# Reading a Helical Interface on an Anti-Sigma Factor Antagonist

The binder covers a mostly helical surface of the target. Its middle is greasy, built from leucine, valine, alanine and phenylalanine side chains. Around this run polar and charged groups: serine and aspartate on one side, lysines and arginines on others. The target is a bacterial anti-sigma factor antagonist, a kind of protein that helps control gene transcription by engaging an anti-sigma factor.

Target sequence: MNLTARSEGTIKVISVSGFLDAGEVVRFRDEFLVETADENVILLDCSKLEYLDSSGLAALVNIYKNLTARGGKLAICGFSESILRVLKFTKLDRVFTIAEDFEEAKAKLLS

Starting binder sequence: NNEEEEEKQLALELVIKLFFKKIFENPKIDYDEAERQTKKSIRKLRKKYGLSKKKFEILLEAAEEFFNELRQ

Here is the predicted structure of the unmutated complex.
């Protein structure tokens, strides 16, 4: 798993690639916190995410909970169809702000 | 093994589903109360569906994993 960060105007963009599984969740959570500590408008780009298991999904709920608790916003884009099916089963498709691609996610965050 | 790992993943997915079902059923519920109600529902599942001791323990471990993660 690799996590990179950049700023696009008022939006902090976090791009995640590779495997987000039980072996990576501590590193993911810690790196996400470091990169977003002073940011309230976050775009999580998962377009290069190859694999997400249920432990990784729990970590996504954690970052969502902590960010929204401080008044922040999160939009996520680029999920594969297999990941979207898990989100529907877990009802996280009703929790997360999900967009098909990067530009749609930006639009949802600025609206 | 792969079967045991699949059971653990499905158990964690079920815990997440049960948790957010509580939130959607009561929009004013907070996460702490949703956790309490989810744990209560999990304990009822053993009796209702006659889960083996092993399957119930996997489900309890998944619940602990999920709620511990949420506290990080």
């Amino acid at each position: 798993m690799n996590l990179t960060a950049r700023s696009e105007g008022t939006i902090k963009v976090i791009s995640v690639s590779g495997f987000l599984d039980a072996g990576e969740v501590v590193r993911f959570r810690d790196e996400f916190l470091v990169e977003t500590a002073d940011e309230n408008v976050i775009l999580l780009d998962c377009s290069k995410l190859e694999y997400l298991d249920s432990s990784g999904l729990a970590a996504l709920v954690n970052i969502y909970k902590n960010l929204t608790a401080r008044g922040g916003k999160l939009a996520i884009c680029g999920f594969s169809e297999s990941i979207l099916r898990v989100l529907k089963f877990t009802k996280l498709d009703r929790v997360f702000t999900i967009a098909e691609d990067f530009e749609e996610a930006k639009a949802k965050l600025l609206s | 093994n792969n079967e045991e790992e699949e059971e653990k993943q499905l158990a964690l997915e079920l815990v997440i589903k049960l948790f957010f079902k509580k939130i959607f059923e009561n929009p004013k519920i907070d996460y702490d109360e949703a956790e309490r109600q989810t744990k209560k529902s999990i304990r009822k599942l053993r009796k209702k569906y006659g889960l083996s001791k092993k399957k119930f323990e996997i489900l309890l471990e998944a619940a602990e994993e999920f709620f511990n993660e949420l506290r990080q």

The starting binder is a small three-helix protein. Its helix 1 lays Ile16 against target Leu57, Thr90 and Leu92, and Phe20 against target Val61, Leu92 and Val95. Its helix 3 sets Phe66 on target Ala58 and Val61, while binder Glu69 forms a salt bridge with target Arg29. Helix 2 contributes Tyr31, which rests on target Lys65.

Both the structures and the verdicts below are computed predictions; nobody has measured this binding. Each round compares a variant with the best design so far. Try to answer each question before reading on.

## Round 1: Gln9 to Asn

Does the binder hold the target better with Gln9 to Asn?

Prediction: No, much worse. The starting design remains the best design so far. Binder Gln9 sits near the beginning of helix 1, where it only grazes target Tyr51, Asp53 and Ser54. With Asn9, the model no longer places the binder reliably. Asn is one carbon shorter but keeps the same amide group, and such light contacts do not explain so large a drop.

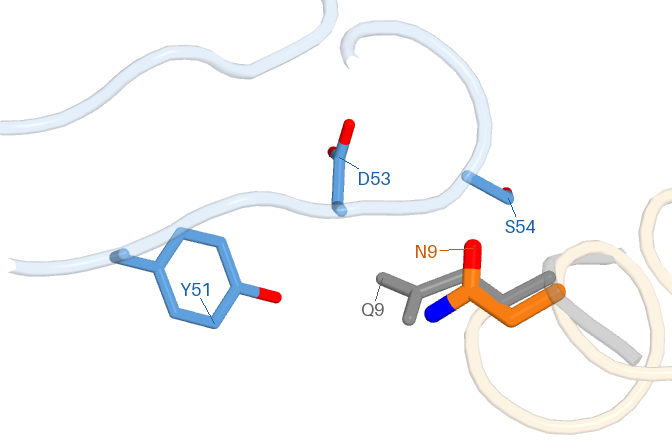
Gln9 to Asn near target Tyr51, Asp53 and Ser54, with the old side chain in gray, the new one in orange and the target's residues in blue; the variant is laid onto the earlier design's pose. Dashes in these pictures mark polar contacts in a single prediction; the text goes by what most predictions agree on, which may be fewer bonds.

## Round 2: Ile16 to Phe

I'd be grateful to know whether Ile16 to Phe gains or loses affinity relative to the best design so far.

Prediction: It loses affinity, by a large margin, and is not carried forward. Binder Ile16 sits mid-helix 1 against target Leu57, Thr90 and Leu92. Phe16 is also greasy, yet the model finds no dependable placement for the variant. A likely reason is size: the aromatic ring may be too bulky for a place that suits a compact, branched side chain.

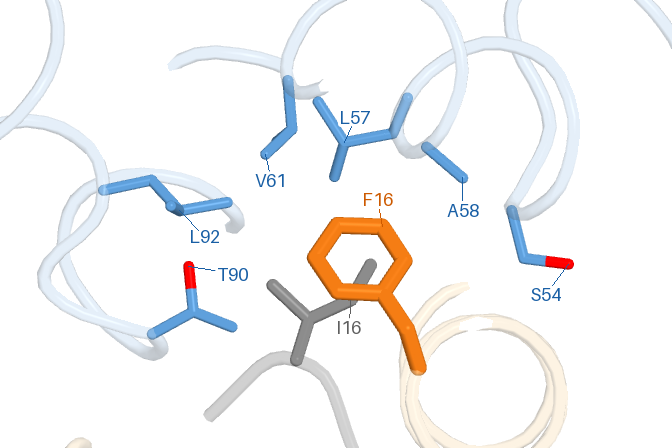
Ile16 to Phe, shown with target Ser54, Leu57, Ala58, Val61, Thr90 and Leu92.

## Round 3: Leu70 to Asp

The budget covers only variants that improve binding. Does Leu70 to Asp qualify?

Prediction: It doesn't; binding goes down sharply, and Leu70 stays. Near the end of helix 3, binder Leu70 packs against target Val61 and Asn62, while its backbone hydrogen-bonds to target Lys65. With Asp70 the predicted docking is lost. The probable cost is putting a charged side chain where a greasy one meets Val61, even with a lysine nearby.

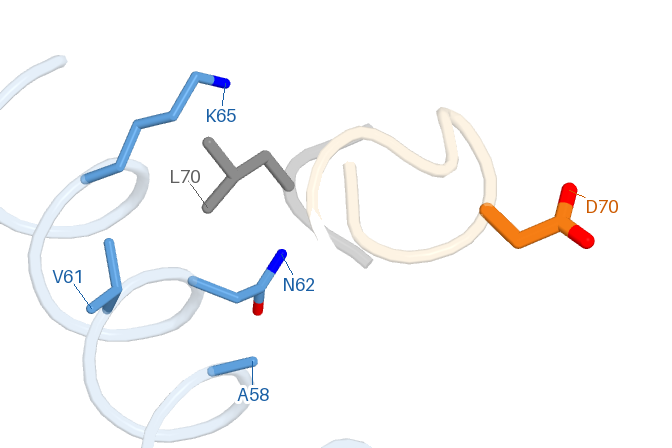
Leu70 to Asp beside target Ala58, Val61, Asn62 and Lys65, with the variant laid onto the earlier design's pose.

## Round 4: Glu13 to Arg

Rank Glu13 to Arg against the best design so far: which binds the target more strongly?

Prediction: The variant appears far stronger, and Arg13 is carried forward. Binder Glu13 lies on helix 1 against target Val86, Phe89 and Thr90. Arg13 keeps all three contacts and adds a hydrogen bond to target Ser54. Nearby, binder Gln9 now hydrogen-bonds to Ser54 through both its side chain and its backbone. The longer, polar Arg side chain plausibly helps by reaching Ser54 without giving up its packing.

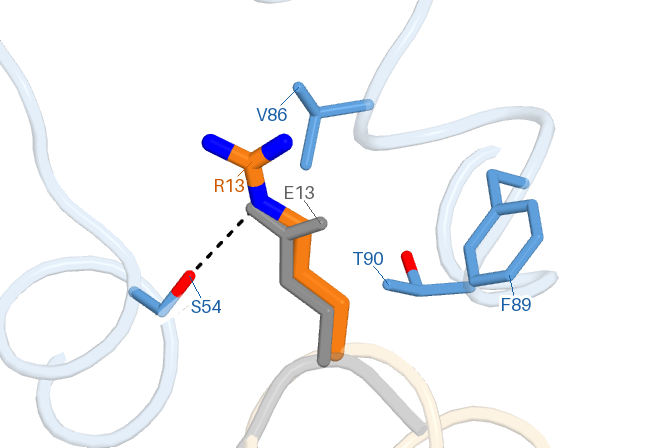
Glu13 to Arg, with target Ser54, Val86, Phe89 and Thr90.

## Round 5: Phe20 to Ile

Does the binder hold the target better with Phe20 to Ile?

Prediction: No, much worse. The Arg13 design remains the best design so far. Binder Phe20, on helix 1, fills a greasy area formed by target Val61, Leu92 and Val95. Ile20 is still greasy but smaller and not aromatic, and the model loses its grip on the pose. The likely problem is that Ile fills less of this space.

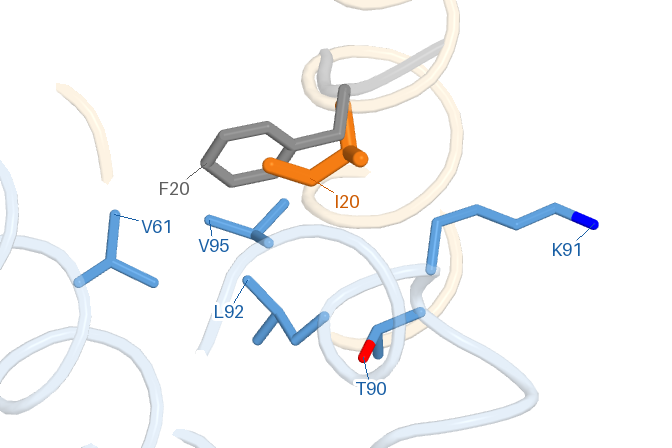
Phe20 to Ile among target Val61, Thr90, Lys91, Leu92 and Val95, with the variant laid onto the earlier design's pose.

## Round 6: Gln9 to Met

Does Gln9 to Met gain or lose affinity relative to the best design so far? I'd be glad of an answer.

Prediction: It loses affinity, and heavily, so Gln9 is retained. In the Arg13 design, binder Gln9 packs on target Asp53 and makes side-chain and backbone hydrogen bonds to target Ser54. With Met9, no trustworthy pose remains. Met has a similar length but no amide, so it cannot replace the side-chain hydrogen bonds, which probably matters in this polar corner.

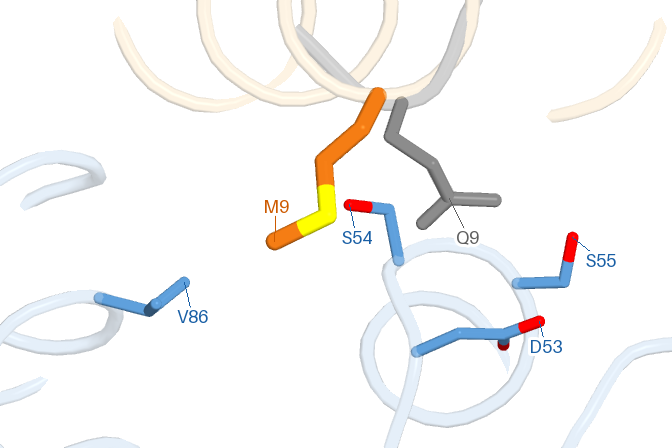
Gln9 to Met near target Asp53, Ser54, Ser55 and Val86, with the variant laid onto the earlier design's pose.

## Round 7: Ile16 to His

With money only for improved binders, should Ile16 to His be made?

Prediction: It doesn't qualify; binding goes down, and Ile16 stays. His16 gives up target Leu57, Thr90 and Leu92 for a hydrogen bond to target Ser54 and packing on Ser54 and Ser55. The whole pose shifts: binder Phe20 moves onto Ser54 and Leu57, and binder Gln9 loses its packing on Asp53 and its backbone hydrogen bond to Ser54. A polar ring seems poorly suited to the greasy spot that Ile16 fills.

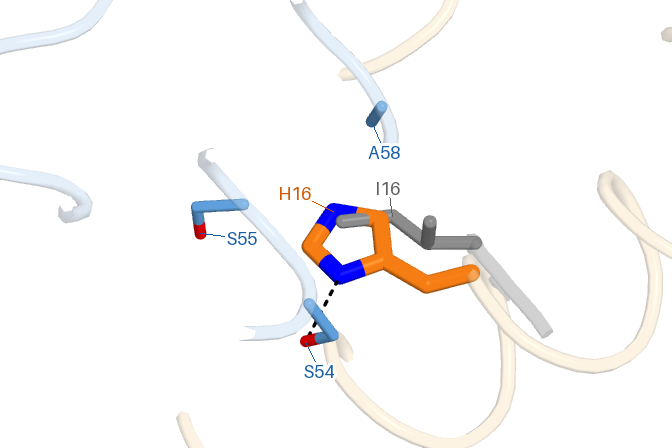
Ile16 to His by target Ser54, Ser55 and Ala58, with the old binder laid onto the new pose.

## Round 8: Arg13 to Gln, Tyr31 to Glu and Glu65 to Gln

Rank this triple substitution against the best design so far: which binds the target more strongly?

Prediction: The reference binds more strongly, so none of the three is kept. Gln13 preserves the contacts of Arg13, including the hydrogen bond to target Ser54. Glu31 still packs on target Lys65 and gains a salt bridge with it. Gln65 keeps the hydrogen bond to target Ser55. Binder Leu70 loses its packing on Lys65, but the contacts do not really explain the decline, and it cannot be assigned to any one substitution.

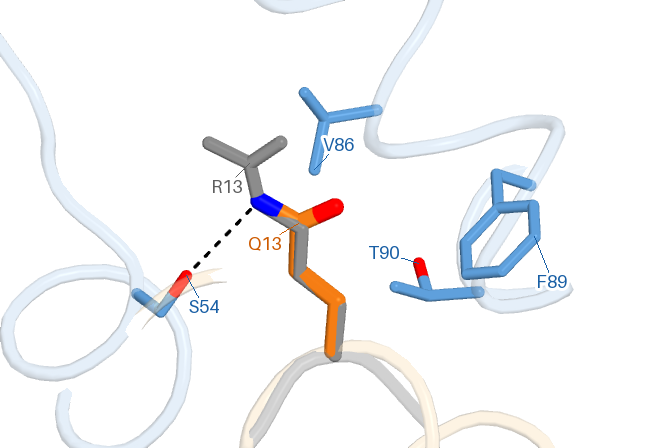
Arg13 to Gln, one of the three substitutions, with target Ser54, Val86, Phe89 and Thr90.

## Round 9: Leu70 to Tyr

Does the binder hold the target better with Leu70 to Tyr?

Prediction: No, much worse, and Leu70 stays. In the best design so far, binder Leu70 packs on target Val61, Asn62 and Lys65. Tyr70 keeps Val61, Lys65 and the backbone hydrogen bond to Lys65, but loses Asn62. That is a small change for such a large drop; the bulkier side chain may simply fit less well.

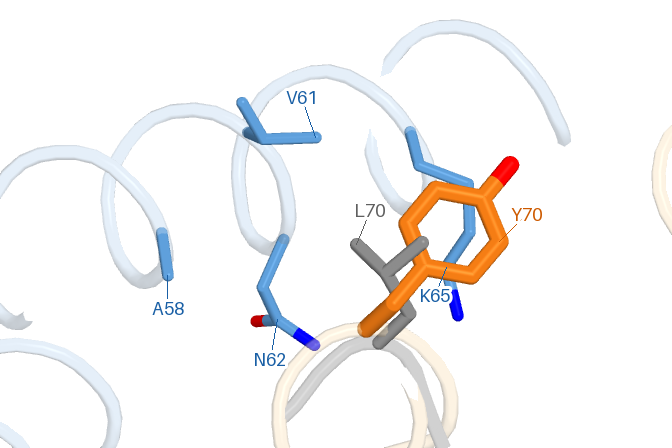
Leu70 to Tyr alongside target Ala58, Val61, Asn62 and Lys65.

## Round 10: Lys17 to Arg

Could you tell me whether Lys17 to Arg gains or loses affinity relative to the best design so far?

Prediction: It gains affinity, and Arg17 joins Arg13 in the best design so far. Binder Lys17 packs on target Phe89, Thr90 and Lys91 from helix 1. Arg17 keeps this packing and adds a side-chain hydrogen bond to the backbone of Phe89. That bond plausibly outweighs the drawback of a positive charge close to target Lys91. Binder Leu70 loses its contact with Lys65.

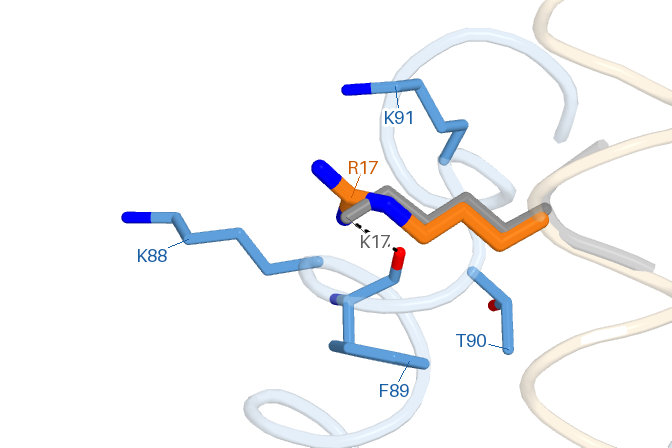
Lys17 to Arg, shown with target Lys88, Phe89, Thr90 and Lys91.

## Round 11: Phe20 to Tyr

Only variants that improve binding can be funded. Does Phe20 to Tyr qualify?

Prediction: It doesn't; binding falls steeply, and Phe20 remains. Tyr20 keeps the aromatic ring but adds a hydroxyl group, and the model cannot settle on a pose. Since binder Phe20 faces target Val61, Leu92 and Val95, the added polar group probably has no good place among these greasy side chains.

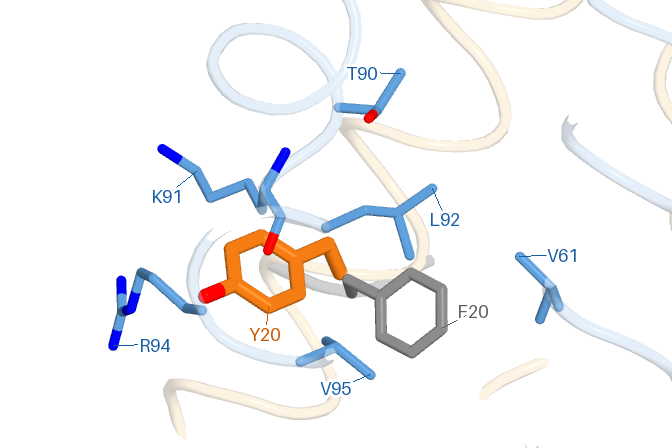
Phe20 to Tyr near target Val61, Thr90, Lys91, Leu92, Arg94 and Val95, with the variant laid onto the earlier design's pose.

## Round 12: Phe24 to Asp

Rank Phe24 to Asp against the best design so far: which binds the target more strongly?

Prediction: Neither; they look equivalent, and the design with Phe24 is retained. Binder Phe24, toward the end of helix 1, packs on target Lys91, Arg94 and Val95. Asp24 gives up that packing for a salt bridge with Arg94. Binder Arg13 also loses contact with Thr90, and Arg17 with Lys91. The new charge pairing may roughly offset the lost packing.

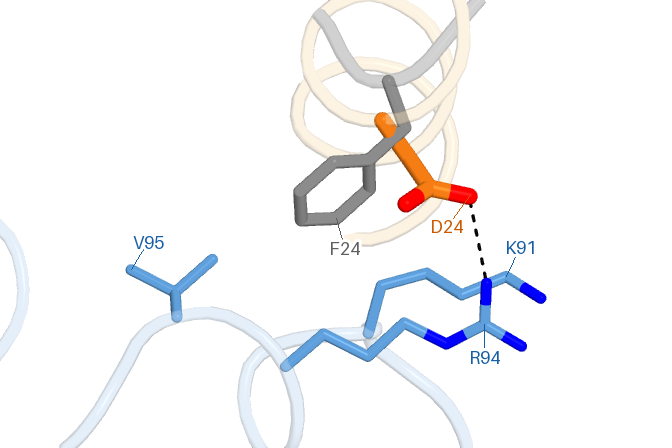
Phe24 to Asp, with target Lys91, Arg94 and Val95.

## Round 13: Tyr31 to Gln

Does the binder hold the target better with Tyr31 to Gln?

Prediction: No, worse, and Tyr31 stays. From helix 2, binder Tyr31 packs on target Lys65. Gln31 hardly meets that lysine, although binder Leu70 regains contact with it. An aromatic ring can pack well against a lysine's long chain and positive charge, and losing that is a reasonable explanation.

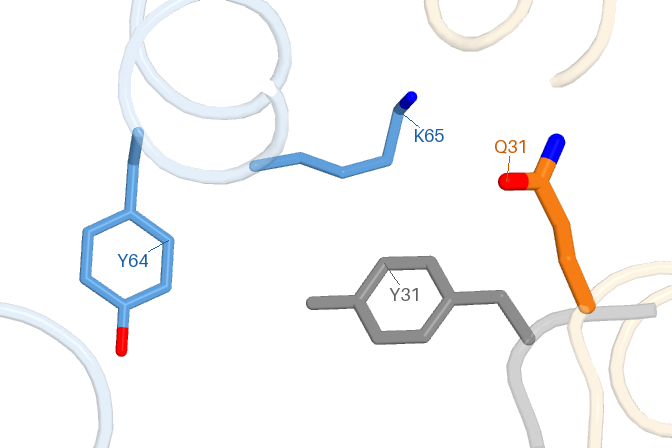
Tyr31 to Gln, with target Tyr64 and Lys65.

## Round 14: Phe66 to Leu

Relative to the best design so far, does Phe66 to Leu gain or lose affinity? I'd be thankful to know.

Prediction: It loses affinity, by a wide margin, so Phe66 is kept. On helix 3, binder Phe66 packs on target Ala58 and Val61. Leu66 keeps Ala58 but no longer reaches Val61. Binder Leu70 gains contact with Lys65, evidently without compensating. The smaller side chain probably leaves this greasy area underfilled.

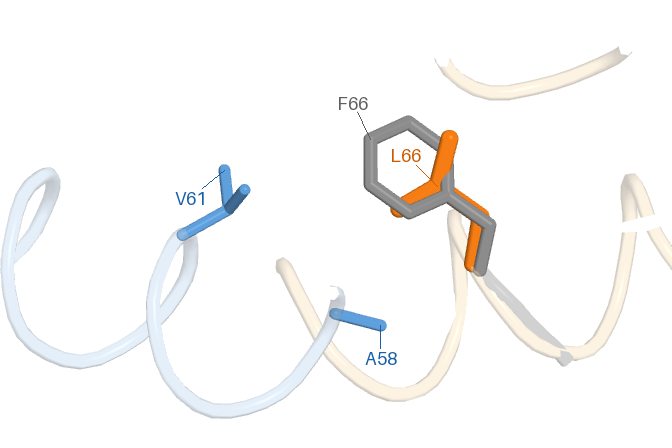
Phe66 to Leu against target Ala58 and Val61.

## Round 15: Leu12 to Phe, Tyr31 to Trp and Leu70 to Met

Improved binders only, please: does this triple substitution qualify?

Prediction: It doesn't; binding goes down, and all three are dropped. Phe12 adds target Ala58, and Trp31 adds Val61 and Tyr64. Met70 still packs on Val61, but its backbone hydrogen bond moves from Lys65 to Asn62. Hydrogen bonds from binder Arg13 to Ser54 and Glu65 to Ser55 disappear. Those losses may outweigh the added packing, but the three effects cannot be separated.

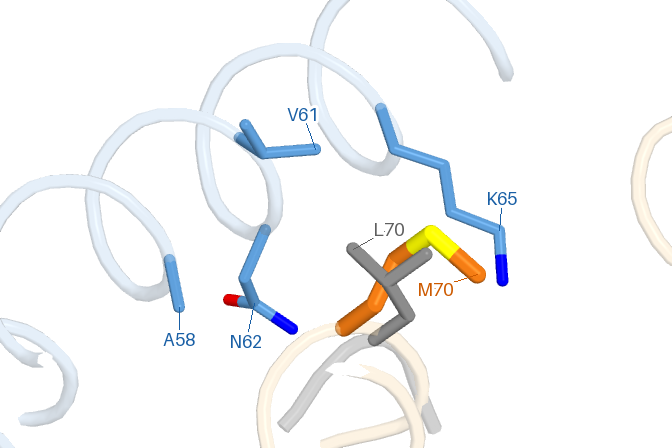
Leu70 to Met, one of the three substitutions, with target Ala58, Val61, Asn62 and Lys65.

## Round 16: Leu14 to Met, Arg17 to His and Phe24 to Leu

Rank this triple substitution against the best design so far: which binds the target more strongly?

Prediction: Neither; they look equivalent, and the existing design is retained. Met14, like Leu14, only skims target Phe89. His17 keeps the hydrogen bond to the backbone of Phe89 but loses Thr90 and Lys91. Leu24 keeps all of Phe24's contacts. The preserved hydrogen bond and packing may account for the level result, though individual effects could cancel.

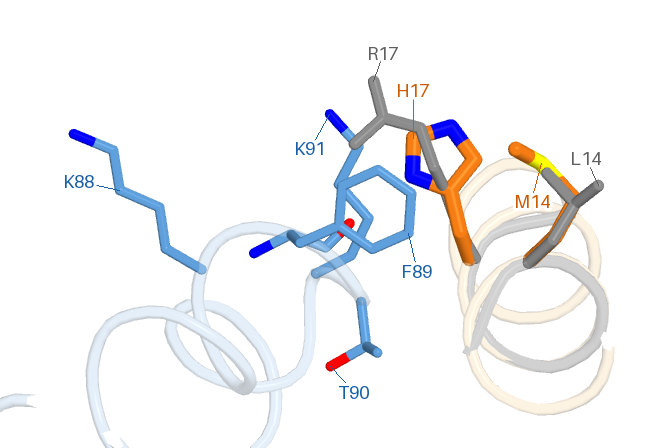
Arg17 to His and Leu14 to Met near target Lys88, Phe89, Thr90 and Lys91.

## Round 17: Gln9 to Asn, Leu12 to Gly and Phe24 to Leu

Does the binder hold the target better with these three substitutions?

Prediction: Yes, better, and all three are carried forward alongside Arg13 and Arg17. Asn9 keeps its packing on target Asp53 and its side-chain hydrogen bonds to Ser54, losing only the backbone one. Gly12 scarcely meets Ser54, and Leu24 lets go of Val95. Hydrogen bonds from binder Arg13 and Glu65 also vanish. The contacts mostly point the other way; one possible benefit is that negatively charged binder Glu5 no longer sits close to Asp53. No single substitution can claim the gain.

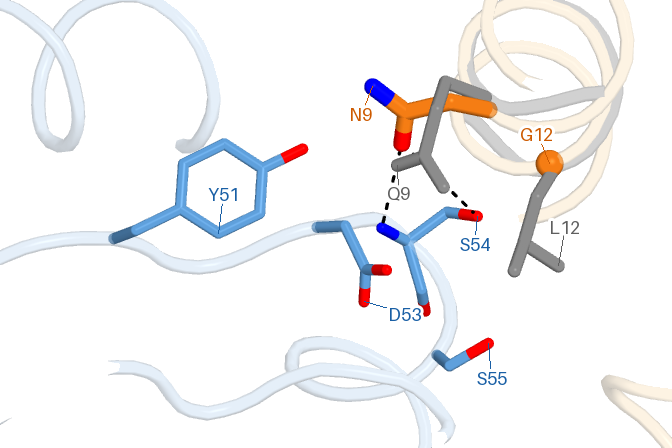
Gln9 to Asn and Leu12 to Gly, with target Tyr51, Asp53, Ser54 and Ser55.

## Round 18: Leu14 to Val, Arg17 to Asp and Phe66 to Val

Does this triple substitution gain or lose affinity relative to the best design so far? Please let me know.

Prediction: It loses affinity, very clearly, and none of it is kept. The model cannot place this variant reliably. At risk are Arg17's hydrogen bond to the backbone of target Phe89 and Phe66's packing on target Ala58 and Val61. Val66 is smaller than Phe, and Asp17 reverses the charge, so either could hurt; the shared result does not say which does.

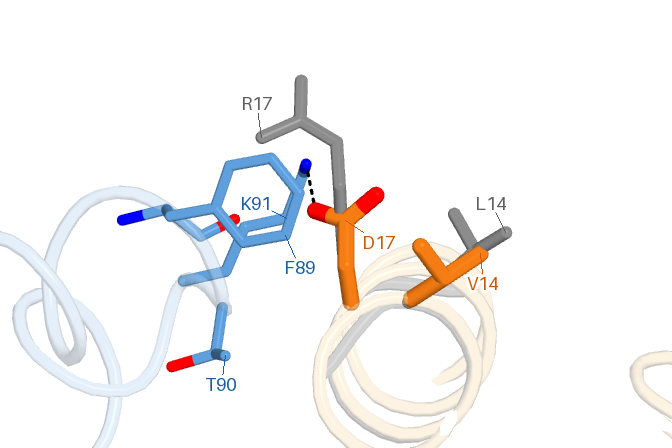
Arg17 to Asp and Leu14 to Val, with target Phe89, Thr90 and Lys91.

## The best design overall

The best design is the one from round 17, predicted to bind far better than the start. It carries Asn9, Gly12, Arg13, Arg17 and Leu24.

Final binder sequence: NNEEEEEKNLAGRLVIRLFFKKILENPKIDYDEAERQTKKSIRKLRKKYGLSKKKFEILLEAAEEFFNELRQ

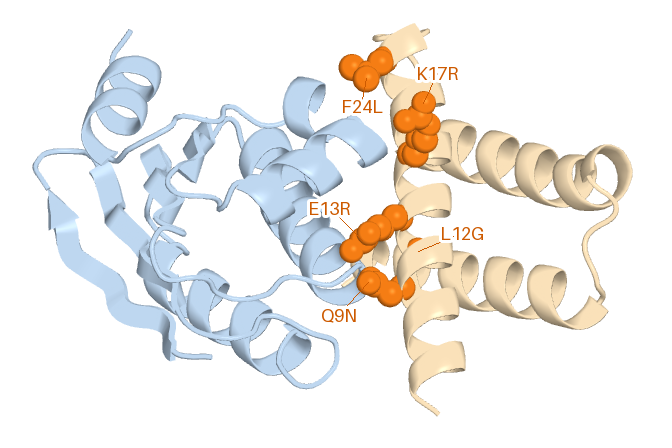
The whole final complex, with the target in pale blue, the binder in pale orange and the side chains that differ from the start as orange spheres.

## What this target wants from a binder

The predictions favor a greasy core with little tolerance for change. Position 16 favors Ile over Phe or His against target Leu57, Thr90 and Leu92. Position 20 favors Phe over Ile or Tyr: both size and a nonpolar surface seem to matter beside Val61, Leu92 and Val95. Position 66 favors Phe over Leu at Ala58 and Val61, and Val there appears only in a failed combination. Position 70 favors Leu; Asp and Tyr both do much worse, while Met is tested only in a losing group.

Around that core, polar reach helps. Arg is favored over Glu at position 13 and over Lys at position 17, where a hydrogen bond to Phe89's backbone looks useful. His17 appears in a group that breaks even, Asp17 in one that fails. Tyr31 is favored over Gln against Lys65.

Some positions depend on context. Asn9 fails alone in the starting design but belongs to the winning combination, so side-chain hydrogen bonding to Ser54 seems worth keeping, while Met9 is best avoided. Position 24 is forgiving: Asp matches Phe, and Leu appears in level and improved groups. Gly12 comes only with other changes, so its own value is unknown. Glu69, never varied, keeps its salt bridge with Arg29 and is a sensible residue to leave alone.